Edits to a minibinder against a molybdenum carrier protein

The target is the molybdenum carrier protein of a Verrucomicrobiae bacterium: MNESTHPAPSPITLISGGQTGADRAALDVAISLGLPHGGWCPKGRLAEDGPLPIRYQLRQTPTKNYLDRTERNVVGSGATVIFCRGKLSRGSRRTLKLAAEHQRPVLEVILPVKGEPDFEAIATRVRDFVREHQIRKLNVAGSRESTALGIHDEVSRILKLVFATDGEDSGKG

The starting design is a 66-residue minibinder: DIEGFDVRLDDGSTARFYVWLDKNGRAKLSFNPPRGSRRSFRSFSARVRREAARLAAAAARRLRAQ

This is the structural model for those sequences.
Amino acid sequence: MNESTHPAPSPITLISGGQTGADRAALDVAISLGLPHGGWCPKGRLAEDGPLPIRYQLRQTPTKNYLDRTERNVVGSGATVIFCRGKLSRGSRRTLKLAAEHQRPVLEVILPVKGEPDFEAIATRVRDFVREHQIRKLNVAGSRESTALGIHDEVSRILKLVFATDGEDSGKG
Amino acid sequence: DIEGFDVRLDDGSTARFYVWLDKNGRAKLSFNPPRGSRRSFRSFSARVRREAARLAAAAARRLRAQ
Repeated sequence: MNESTHPAPSPITLISGGQTGADRAALDVAISLGLPHGGWCPKGRLAEDGPLPIRYQLRQTPTKNYLDRTERNVVGSGATVIFCRGKLSRGSRRTLKLAAEHQRPVLEVILPVKGEPDFEAIATRVRDFVREHQIRKLNVAGSRESTALGIHDEVSRILKLVFATDGEDSGKG
Repeated sequence: DIEGFDVRLDDGSTARFYVWLDKNGRAKLSFNPPRGSRRSFRSFSARVRREAARLAAAAARRLRAQ
């Protein structure tokens, strides 16, 4: 088979701060799909559900300040996608402002308060955003699980739809 | 505090702009950097620049009123 002689496409790297919810979904999806992952977390590997397990390959910032690690993840990525339910949370609005201040592309994804998200339509929006900006490192941000229950699962489904077809050799679908 | 708005481009596509106030209260504007000729604000057509400026001024007034 001649396809084995072609170089594999460079995989996207999923970046987050390791918080529950949207952040964690990005790391878990990357691990499950065999994609590289990374990012910055606060000193102490802090998250609302306790210190991050070592399987998450995150670097610690010098302080416990969550905003410092957020800025580093924005600047260290080619673009940011923000997932929230209903409306942007206060923390996500700060992430949006950081991305705008650093002139990084940013996509806001607002998940419905009631009913299921249109996962295929949302996945298409994210996929088009990544391709339009030729993103190699994608920062994933958004709501914590405690403030947007179920968002980890919803973001995981979206990211799998976006990147699972990219994770297969030969691109057959 | 930050506001976003969309402007329709001459080719029928849409660009998203963002406005915020810096620490001195001055309005700042950014947009997702497009590919090619849209790397700066000046690369947009005069119509698009006028519309974006009008919407940015309105957003800045709302942000200052908060």

None of these binders has been made or tested, and all structures and outcomes are computed.

The site comprises a target helix carrying R93, L96, K97, A100 and E101, a loop leading into the strand at V106 and E108, and the end of another helix at E132 and H133. Every residue numbered above 66 here is the target's, and the rest are the binder's.

At the start, the binder's I2 lies against L96 and K97. Its second strand presents R16 to E108, Y18 to L96, A100, V106 and E108, and W20 to K97, A100 and E101. S30, on the third strand, and N32, in the following loop, hydrogen-bond to the target backbone, while P33 and R35 reach toward the helix end.

The first variant, I2D, probably binds far more loosely than the starting design. The isoleucine touches L96 and K97, and its backbone hydrogen-bonds to R93. With aspartate, the binder cannot be placed reliably. A short, charged side chain is presumably a poor partner for a leucine and the aliphatic stem of a lysine, despite the positive charges nearby.

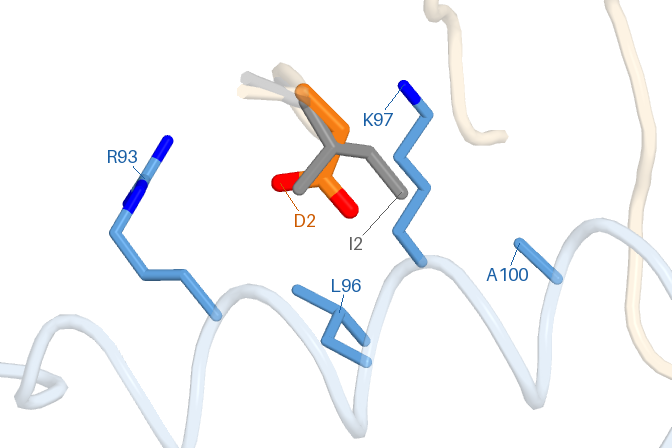
I2D laid onto the earlier pose, with the old side chain gray, the new one orange and target residues R93, L96, K97 and A100 blue. The close-ups each come from a single predicted structure, whose polar contacts are dashed; the text follows the consensus of the predictions, so the two can differ.

Consider D1P, which lowers predicted affinity relative to the starting design. The terminal aspartate grazes R93 and K97, whereas proline grazes only K97. Removing a negative charge beside two basic residues may cost some attraction.

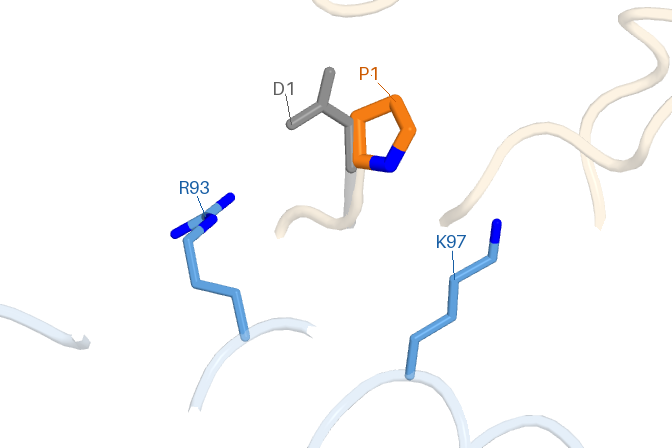
D1P beside target R93 and K97.

Predicted affinity for the variant with S30F, R35A and A57R goes up, and all three edits are carried forward. Position 30 trades a hydrogen bond to the A100 backbone for a ring lying across A100, Q103 and R104, while Y18 loses its contact with A100. A35 keeps E132 but gives up Q134, and position 57, in the binder's helix, has no lasting target contact before or after. The broader packing of F30 is a plausible source of the gain, though the edits cannot be separated.

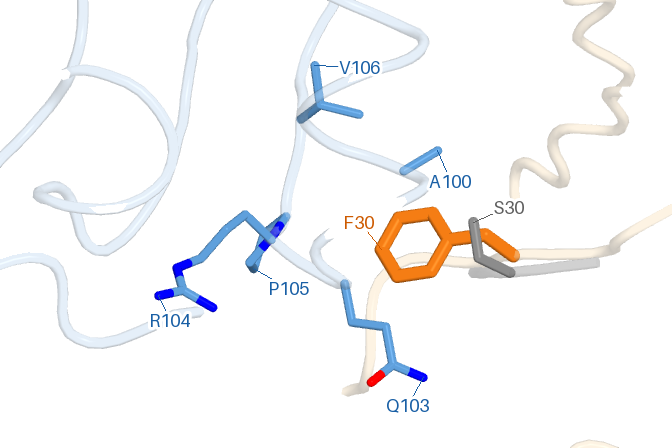
S30F with target A100, Q103, R104, P105 and V106.

Carrying I2M and Y18I, the modelled complex appears less stable than the best design so far. Methionine still touches R93 and L96, but the K97 contact and the backbone hydrogen bond are gone. I18 reaches L96 and A100 but loses V106 and E108, and has no hydroxyl to offer the glutamate. Simply being hydrophobic seems insufficient at one or both positions.

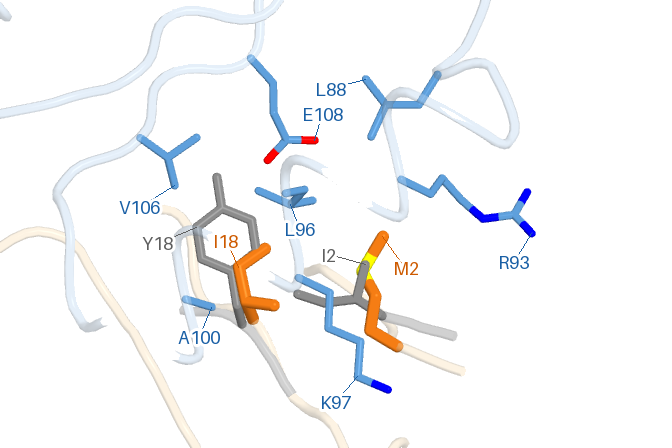
I2M and Y18I with target R93, L96, K97, A100, V106 and E108.

What D1E and A35R do together is boost predicted binding, and both are kept. The restored arginine lies against E132, as the alanine did, but brings a complementary charge. E1 keeps the terminus acidic and brushes only K97, where aspartate also brushed R93 and R94. The contacts hardly explain the gain, though electrostatics may contribute.

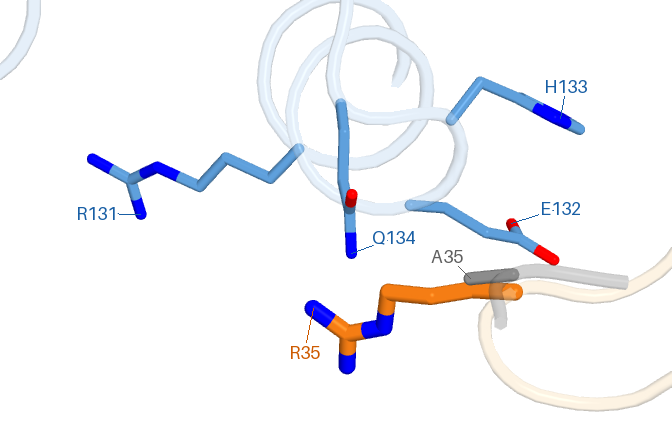
A35R with target R131, E132, H133 and Q134.

Next come F30I and P34Y, predicted to bind far more loosely than the best design so far. F30 had covered A100, Q103 and R104, and the loop residue P34 had only skimmed E132. The variant has no dependable pose. A branched isoleucine may fail to replace the flat ring, or the loop may change shape without its proline.

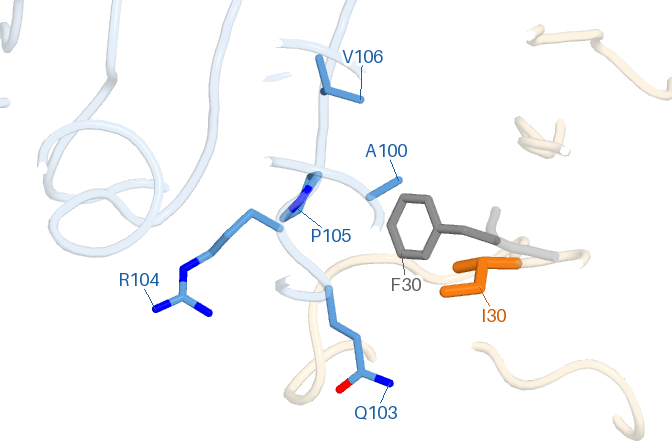
F30I with target A100, Q103 and R104.

Take Y18N, F30I and R35E, which lower computed affinity sharply and leave the binder's placement uncertain. Two rings are removed, one from L96, V106 and E108 and the other from the patch around Q103, and an acid is put beside E132. Lost packing and charge repulsion are both plausible causes.

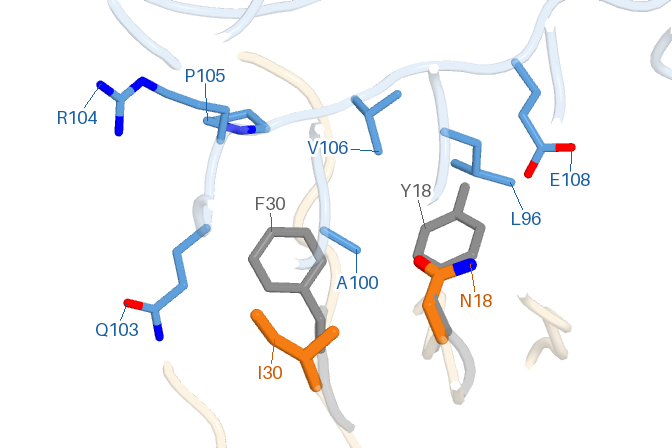
F30I and Y18N laid onto the earlier pose, with target L96, A100, Q103, V106 and E108.

Predicted affinity for the L21I and R35W variant goes down. Position 21, on the second strand, just grazes K97 with either side chain. W35 keeps the E132 contact and adds a backbone hydrogen bond to it, so the contacts do not account for the drop. The loss of arginine's charge might.

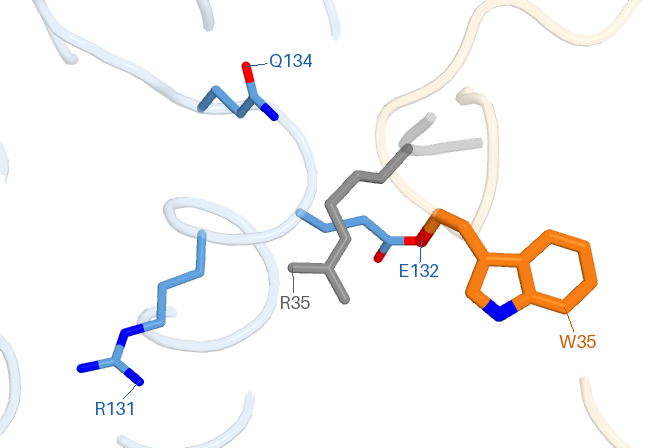
R35W with target R131, E132 and Q134.

With F30S and P33R, the modelled complex appears far less stable than the best design so far. Serine scarcely reaches A100 and does not recover its original hydrogen bond. R33 bonds to Q103, replacing proline's backbone bond to H133. Y18 gains a hydrogen bond to the V106 backbone but stops packing against E108, and R35 comes away from E132. The new polar contacts apparently fail to repay these losses.

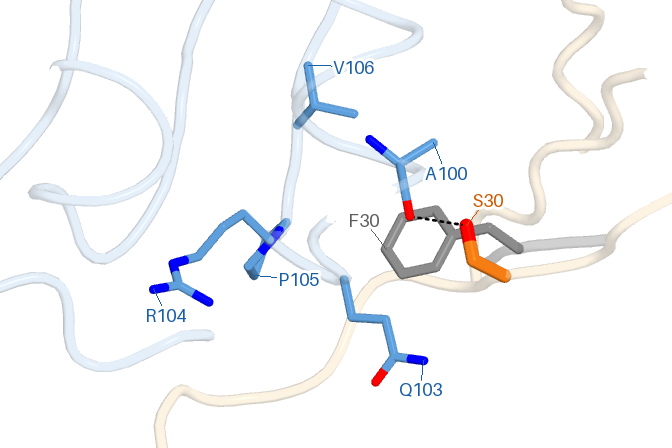
F30S with target A100, Q103 and R104.

The effect of P33V is to strengthen predicted binding, and it is carried forward. Valine itself only brushes P105 and H133, and the backbone bond to H133 is lost. Its neighbours shift, however: N32 now meets H133, and P34 settles against E132 and H133, while F30 leaves R104 and R35 leaves E132. Removing one of two consecutive prolines probably lets the loop fit the helix end better.

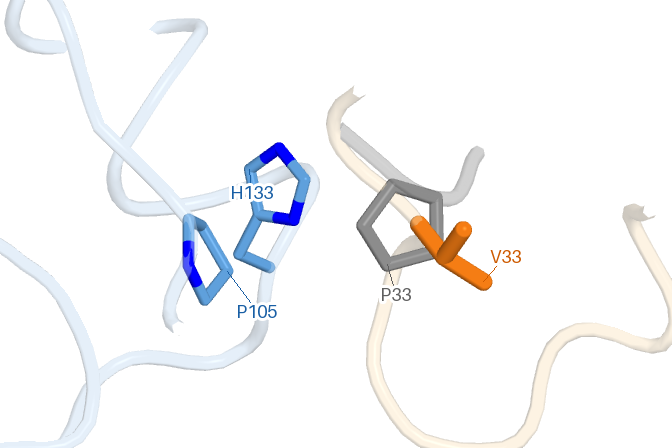
P33V with target P105 and H133.

The pair I2E and R16H is expected to bind far more loosely than the best design so far, and no convincing pose emerges. Glutamate puts an acid where isoleucine met L96 and K97, echoing I2D. Histidine, shorter than arginine and mostly neutral, is also unlikely to preserve the salt bridge to E108.

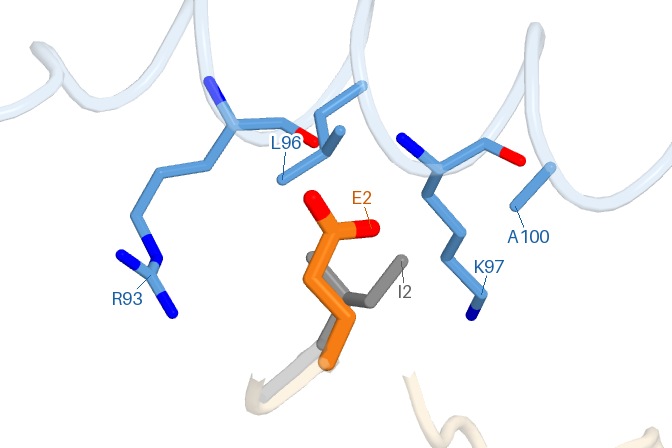
I2E laid onto the earlier pose, with target R93, L96, K97 and A100.

Now consider N32F, which greatly lowers predicted affinity. Asparagine sits against P105 and H133 and hydrogen-bonds to the V106 backbone. Phenylalanine keeps H133 and reaches F129, but loses P105 and that bond. P34 also lifts off E132 and H133, although R35 gains a backbone bond to E132. This suggests that a small amide both satisfies the target strand and leaves the loop room to seat.

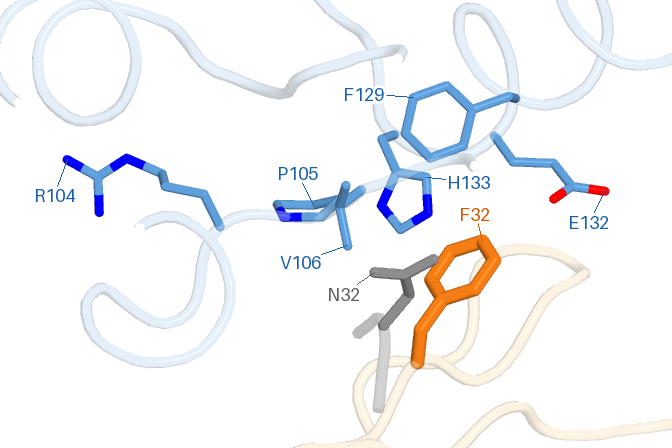
N32F with target P105, V106, F129 and H133.

Predicted affinity for the R16K and W20P variant falls steeply, and the binder has no reliable placement. Lysine keeps the charge that pairs with E108, though with different geometry. Proline removes the indole spanning K97, A100 and E101 and may distort the second strand. It is the likelier culprit, but neither edit is tried alone.

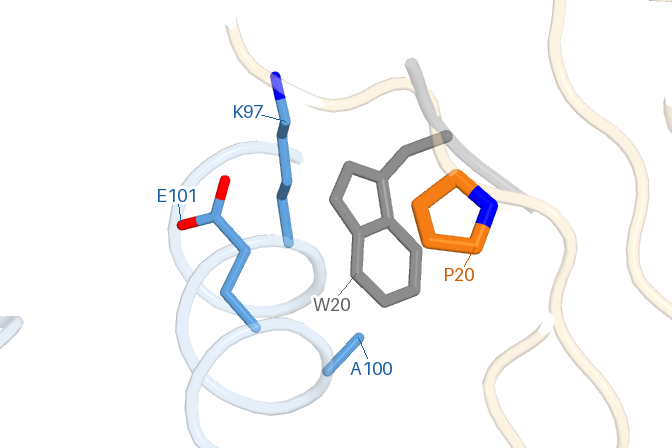
W20P laid onto the earlier pose, with target K97, A100 and E101.

Carrying F30H, P34N and R35H, the computed complex looks much less stable than the best design so far. H30 retains A100 and Q103 and adds a hydrogen bond to the R104 backbone, and H35 lies closer against H133 and Q134 than arginine did. N34, however, only skims E132 and H133. Losing proline's packing and rigidity may matter, but the contacts do not explain so large a drop.

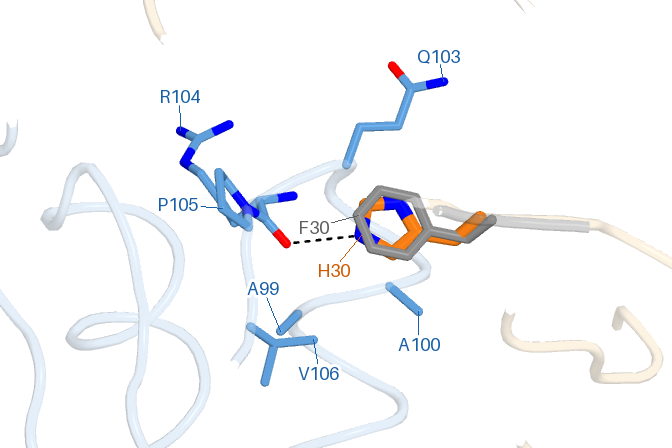
F30H with target A100, Q103 and R104.

What I2V and Y18W do is reduce predicted binding. Tryptophan reproduces tyrosine's contacts with L96, V106 and E108, including the hydrogen bond. The shorter valine touches R93 and L96 but loses K97 and the backbone bond to R93. The visible losses are at position 2, although the bulkier ring could have its own cost.

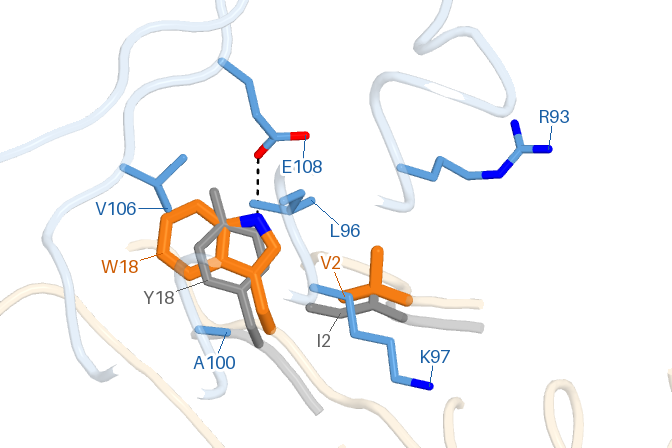
Y18W and I2V with target R93, L96, K97, V106 and E108.

The variant with R16A and Y18E is predicted to be far looser than the best design so far, and it finds no trustworthy pose. The target's E108 had a salt bridge from R16 and a hydrogen bond from Y18. These edits remove both partners, take the ring off L96 and V106, and introduce a charge that probably repels E108.

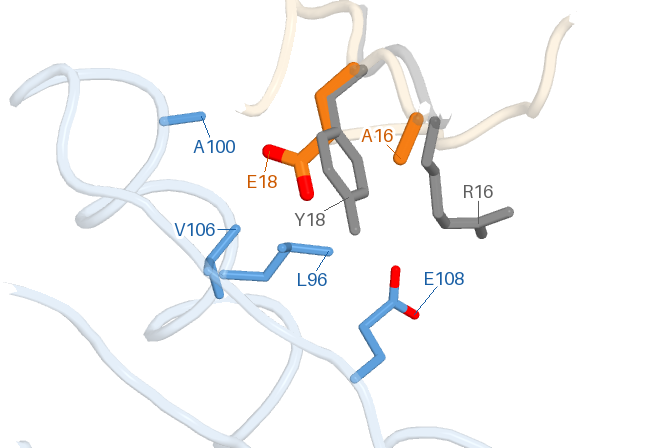
Y18E and R16A laid onto the earlier pose, with target L96, A100, V106 and E108.

Turning to V33L and R35Y, computed affinity is lowered. L33 regains the backbone bond to H133, and Y35 rests on H133 and Q134, which arginine only grazed. Between them, P34 loses H133. Poorer seating of the proline, or the missing positive charge, may outweigh the added contacts.

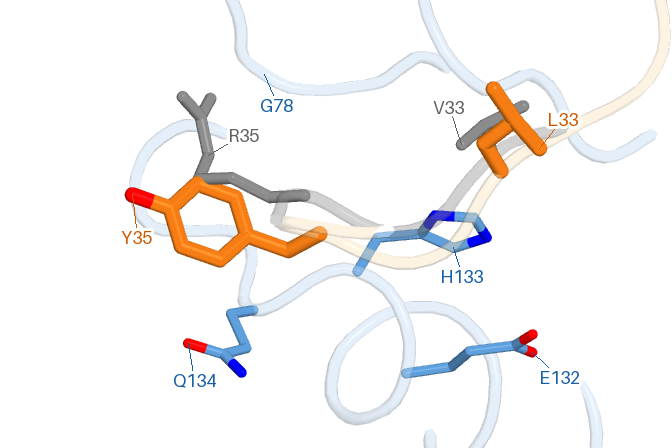
R35Y and V33L with target E132, H133 and Q134.

Predicted affinity with L21F and N32K drops a long way, and the pose becomes uncertain. L21 had only a glancing contact with K97, whereas N32 engaged P105, H133 and the V106 backbone. A long, charged lysine probably cannot replace that amide, in keeping with N32F, though F21 may contribute too.

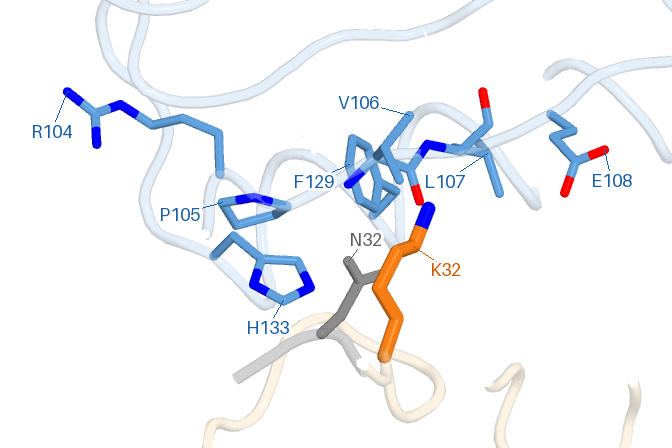
N32K laid onto the earlier pose, with target P105, V106, F129 and H133.

With Y18N, F30L and N32G, the modelled complex appears far less stable, and the binder cannot be positioned with confidence. The edits remove the ring on L96, V106 and E108, replace the ring on A100 and Q103, and delete the side chain that reaches the V106 backbone. Together they presumably weaken much of the centre of the interface.

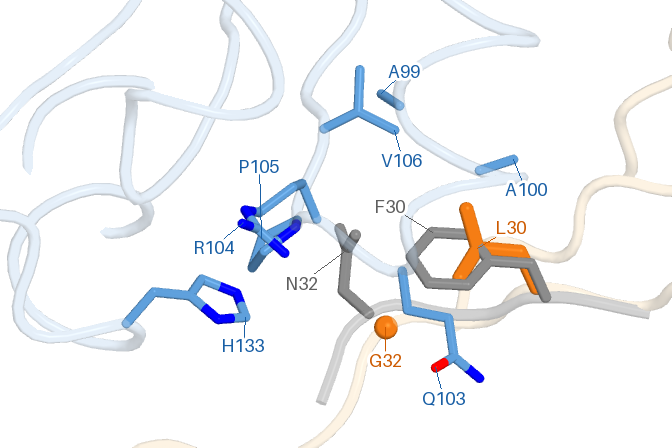
F30L and N32G laid onto the earlier pose, with target A100, Q103, P105, V106 and H133.

The best design overall is the one reached with P33V: EIEGFDVRLDDGSTARFYVWLDKNGRAKLFFNVPRGSRRSFRSFSARVRREAARLARAAARRLRAQ

It differs from the start by D1E, S30F, P33V and A57R, with R35 removed and then restored. It is predicted to bind far better than the starting design, and its interface is modelled with confidence.

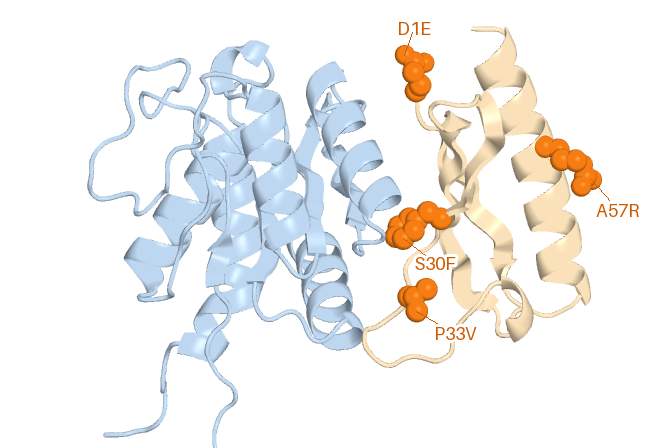
The final complex, with the target pale blue, the binder pale orange and the side chains that differ from the start as orange spheres.

For this target, the predictions favor nonpolar cover for the L96 to A100 face of the helix, together with well-placed polar partners for the adjoining strand. On the binder, that means isoleucine at 2 against L96 and K97, tryptophan at 20 across K97, A100 and E101, and phenylalanine at 30 on A100 and Q103. Arginine at 16 and tyrosine at 18 share E108, with the tyrosine ring also covering L96 and V106, and asparagine at 32 bonds to the V106 backbone. Valine at 33 appears to help proline at 34 settle on E132 and H133, and at the edges an acid at 1 and arginine at 35 are favored.

The predictions argue against acids at 2 or 18, large side chains at 32, proline in the second strand, and giving up the rings at 18, 20 or 30. Only positions 1, 2, 32 and 33 are probed by single edits, so the other preferences are more tentative, resting on combined edits and modelled contacts.